User: The target is ribose 5-phosphate isomerase from Clostridia.

Target sequence: MLKIKGVNKINKYENIIMILCQYYEVNYEEFNKLLKKREKSYLTVLLMKKFRCLNSEGLKEKLGIISNRSLHYKIKIAEEKILINKKFRDEYFELEEKIKENLKNA

Starting minibinder: MSEAEEKALYHFLSRQLYDFLGKALLQIYAYIKQGVSGDEIRKWIEAVEAIALQYPESLREDVEFAMFNFRDRVRDAEAQ

All structures and binding effects discussed here are computed, not measured.

What does Y10K+R15N+R73A do to the binder?

Model: Y10 grazes target K50, E96 and K100, and R15 rests on target F93. R73 pairs with target E80 but presses against the positive target K76. The variant scores far above the start and becomes the parent. K10 and A73 make no lasting contact, N15 brushes target K86 and D90, and binder F65 and N69 settle onto target L83. Added packing and less repulsion may both help.

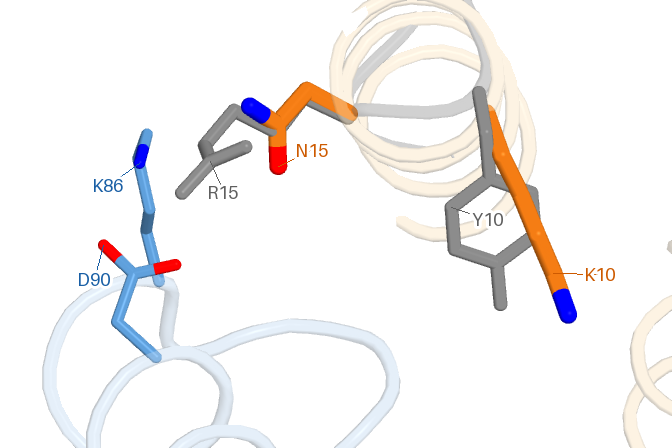
R15N and Y10K near target K86 and D90, the old binder overlaid on the new pose, with old side chains gray, new ones orange and target residues blue. Throughout, dashed lines are the polar contacts of just the one model drawn; only those that persist from model to model count as bonds in the text.

User: What about L21Y+N69K+D76Y?

Model: L21 skims target L83, N69 packs against it, and D76 forms a salt bridge with target K76. Predicted affinity is much lower. K69 pairs with target E79, but the D76 bridge disappears and binder L25 and F65 leave target L83. The new charge pair probably cannot repay those losses.

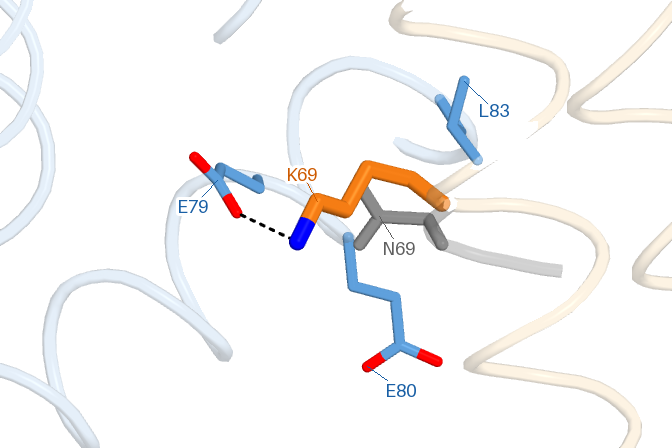
N69K beside target E79, E80 and L83.

User: And K10R+I41V+D72R?

Model: Of these, only D72 has a steady partner, target K76. The modelled interaction gets much weaker. The pose shifts, and R72 bridges to target E79, but R72 and R10 approach target K49 and K100, respectively, which suggests repulsion. V41 stays off the interface.

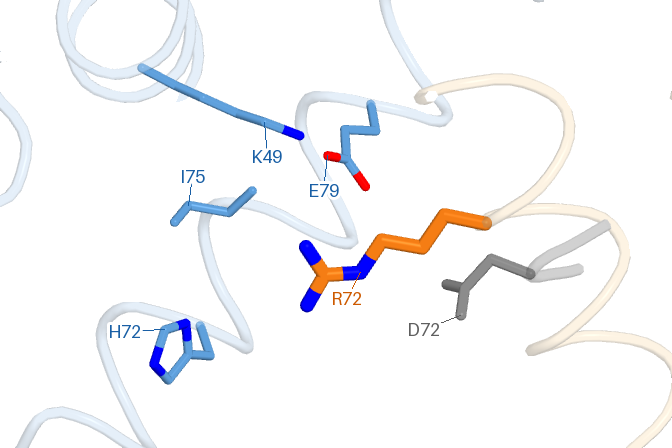
D72R with target K49, H72, I75 and E79, the old binder overlaid on the new pose.

User: How does L25Y+Y29N+D62M fare?

Model: L25 covers target L83 and I84, Y29 hydrogen-bonds to target E80, and D62 grazes target F93. The combination is computed to be strongly unfavorable. Y25 takes over the hydrogen bond, N29 hardly reaches, M62 finds no partner, and binder Y18 loses target L83. A tyrosine at 25 may be a poor replacement for one at 29.

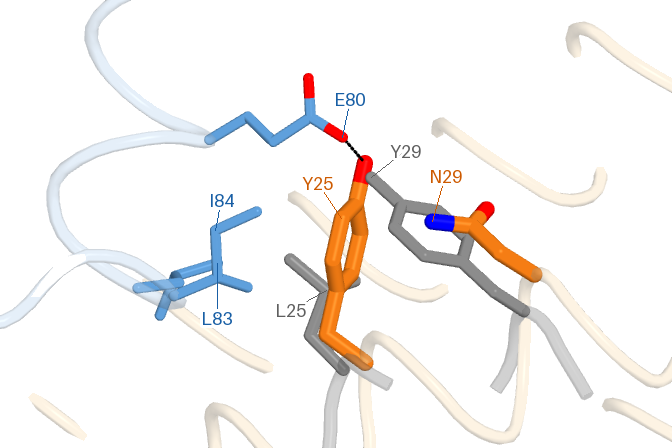
L25Y and Y29N with target E80, L83 and I84.

User: What happens with Y18Q+L26I+N69A?

Model: Y18 lies against target I82, L83, R89 and F93, L26 against target I84, and N69 against target L83. This variant scores far below the parent. No reliable pose emerges, so the loss of the broadly contacting ring is only a plausible cause.

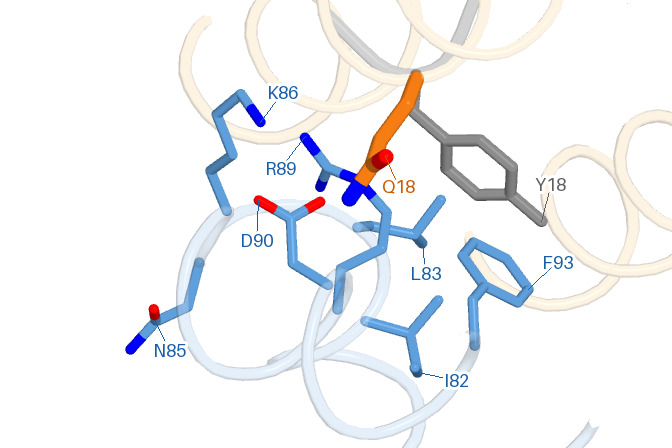
Y18Q overlaid on the parent's pose, with target I82, L83, R89, F93 and their neighbors.

User: And Y18V+Y29K+F65N?

Model: Along with Y18 and Y29, this replaces F65, which sits on target E79, I82 and L83. Predicted affinity is far lower, and the binder cannot be placed with confidence. Removing three aromatic rings probably strips away too much packing surface.

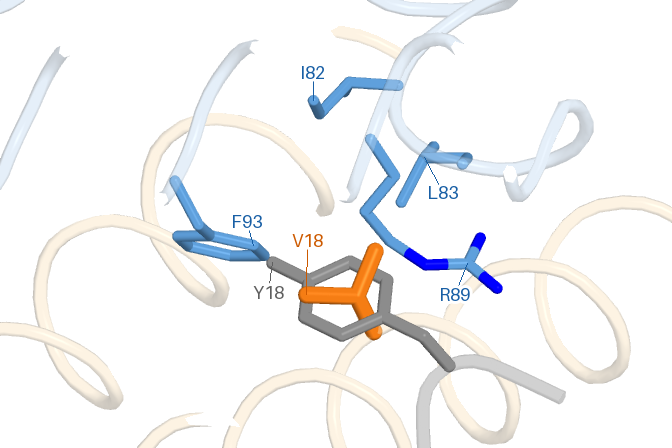
Y18V among target I82, L83, R89 and F93.

User: What does G22F+A66V+D72W do?

Model: G22 and A66 lightly touch target L83, G22 also brushes target I84, and D72 pairs with target K76. The set is expected to reduce affinity sharply. Its pose is uncertain, but larger side chains may not fit where the helices approach closely.

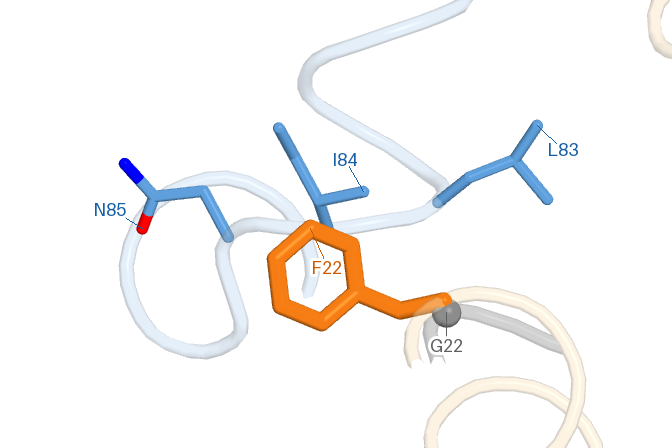
G22F overlaid on the parent's pose, near target L83, I84 and N85.

User: How about L26V+D62Y+F65H?

Model: L26 meets target I84, D62 skims target F93, and F65 covers target E79, I82 and L83. The modelled interaction becomes far weaker, with no dependable pose to inspect. Histidine may be too polar for this largely hydrophobic patch, though the other substitutions could also contribute.

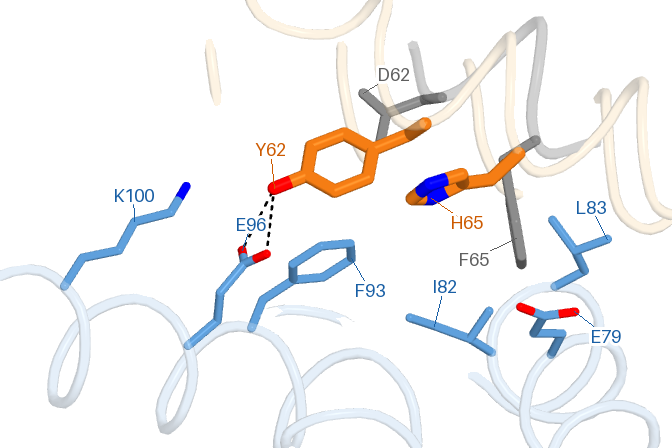
F65H and D62Y with target E79, I82, L83, F93, E96 and K100.

User: And Y18F+L26R+A50E?

Model: Y18 nestles among target I82, L83, R89 and F93, L26 contacts target I84, and A50 has no target partner. This is computed to be highly unfavorable. F18 keeps the ring's contacts, R26 hydrogen-bonds to the backbone of target I84, and E50 remains unengaged. Despite new salt bridges elsewhere, binder L25 and F65 lose target L83, again suggesting that polar gains cannot replace this packing.

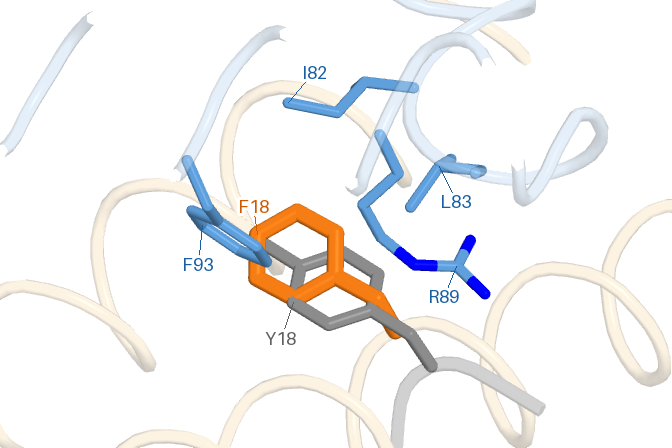
Y18F among target I82, L83, R89 and F93.

User: What about K7D+D19A+L25F?

Model: K7 bridges to target E97, D19 grazes target R89, and L25 rests on target L83 and I84. The variant scores far below the parent and yields no trustworthy pose. Placing an aspartate near acidic target E97 is a possible cause.

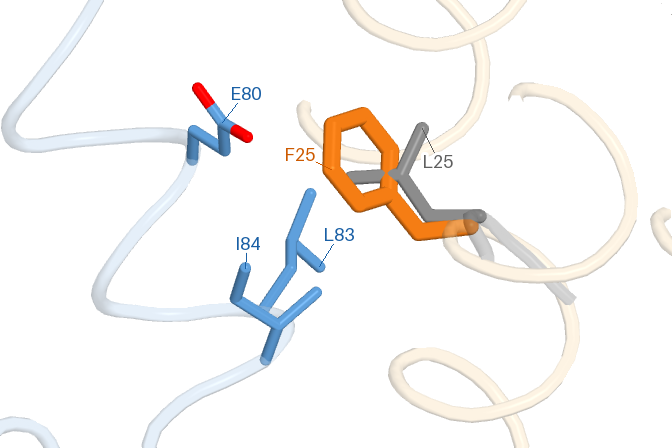
L25F overlaid on the parent's pose, with target E80, L83 and I84.

User: What does S14R do alone?

Model: S14 only just reaches target F93. The substitution is expected to enhance affinity and is carried forward. R14 lies against that ring and forms a salt bridge with target E96. Arginine seems suited to both, offering a long stem for packing and a positive tip for the acid.

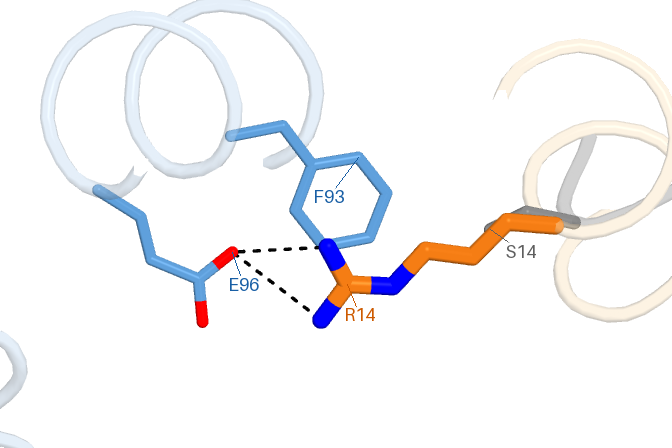
S14R beside target F93 and E96.

User: And Y18V alone?

Model: Y18 still contacts target I82, L83, R89 and F93. Predicted affinity is much lower than the new parent's. V18 keeps all but target I82, while binder F65 loses its packing on target E79, I82 and L83. The cost here belongs to one substitution, and suggests that the ring also helps seat the neighboring binder helix.

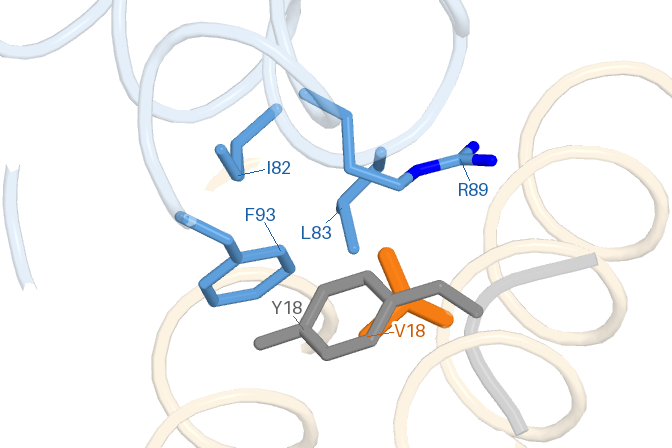
Y18V with target I82, L83, R89 and F93.

User: How does L25F+L26I+D72R compare?

Model: Both leucines touch target I84, L25 also meets target L83, and D72 pairs with target K76. Predicted affinity is about unchanged, so the parent stays. F25 adds target E80, I26 loosens on target I84, and R72 lies along target K76 while bridging to target E79. Gains and losses may cancel. Each substitution appeared earlier in a poorly scoring variant, yet here they are tolerated.

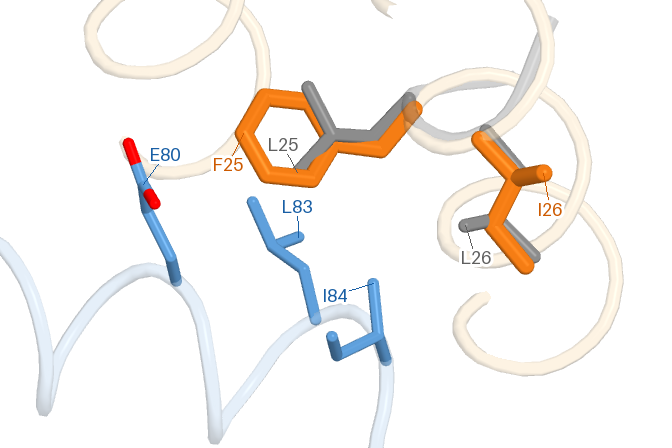
L25F and L26I near target E80, L83 and I84.

User: What about R14A+E61Y+F70V?

Model: R14 engages target F93 and E96, E61 pairs with target K50, and F70 brushes target L83. The modelled interaction gets much weaker. A14 and Y61 hold no steady contacts, V70 remains marginal, and binder F65 and N69 slip off target L83. Lost bridges and lost packing probably both matter.

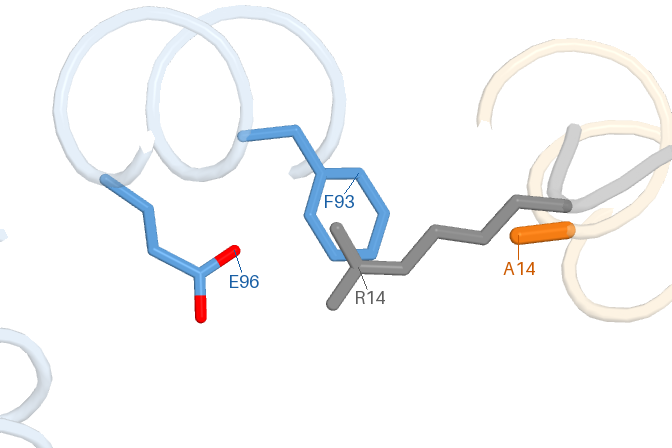
R14A beside target F93 and E96.

User: And N69V+D72R+A73R?

Model: N69 sits on target L83, D72 pairs with target K76, and A73 has no steady partner. The combination is computed to be favorable and becomes the parent. V69 packs against target E80 and L83, R72 bridges to target E79, and R73 to target E80. Binder L21 also closes onto target L83. Valine plausibly extends the hydrophobic contact while the arginines match the adjacent acids. R73 restores the starting residue, so its removal need not explain the first variant's gain.

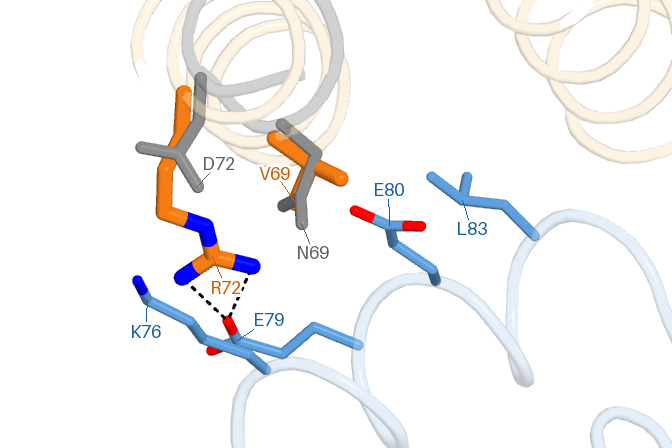
N69V and D72R with target K76, E79, E80 and L83.

User: What does L25T+A66V+R72Q do?

Model: L25 spans target E80, L83 and I84, A66 skims target L83, and R72 engages target K76 and E79. The variant scores below the parent. V66 gains packing on target L83, but T25 retains only target I84, and the salt bridges from binder positions 72 and 73 vanish. A smaller, more polar residue at 25 and the lost charge pairs likely outweigh the gain.

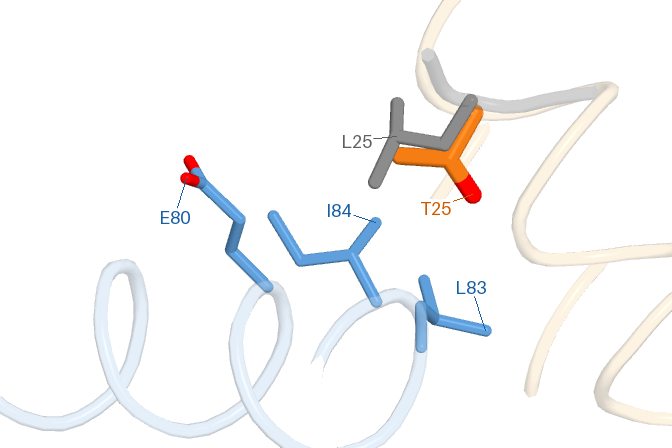
L25T near target E80, L83 and I84.

User: Which design is best overall, and what does this target want?

Model: The best carries Y10K+S14R+R15N+N69V+D72R. It scores far above the start and has a confidently predicted interface.

Its sequence: MSEAEEKALKHFLRNQLYDFLGKALLQIYAYIKQGVSGDEIRKWIEAVEAIALQYPESLREDVEFAMFVFRRRVRDAEAQ

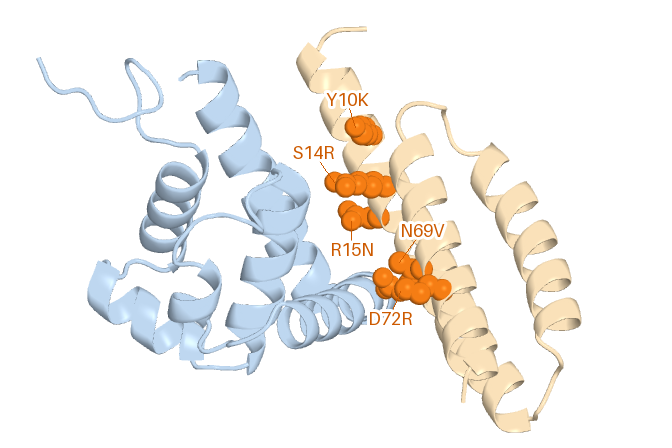
The final complex, with the target pale blue, the binder pale orange and side chains that differ from the start as orange spheres.

The predictions favor hydrophobic cover over target I82, L83, I84 and F93, supplied by aromatic Y18 and F65 and aliphatic L21, L25, L26 and V69 on the binder. Binder Y29 adds a hydrogen bond to target E80.

Around that core, they favor complementary charges: binder K7 with target E97 and E101, R14 with target E96, R72 and R73 with target E79 and E80, D19 with target R89, and D76 with target K76.

They disfavor shrinking the interface aromatics, making the core polar, adding bulk at binder G22, bringing like charges together, and trading packing on target L83 for peripheral salt bridges. Only S14R and Y18V are examined alone, so the other preferences are inferred from combined substitutions and modelled contacts.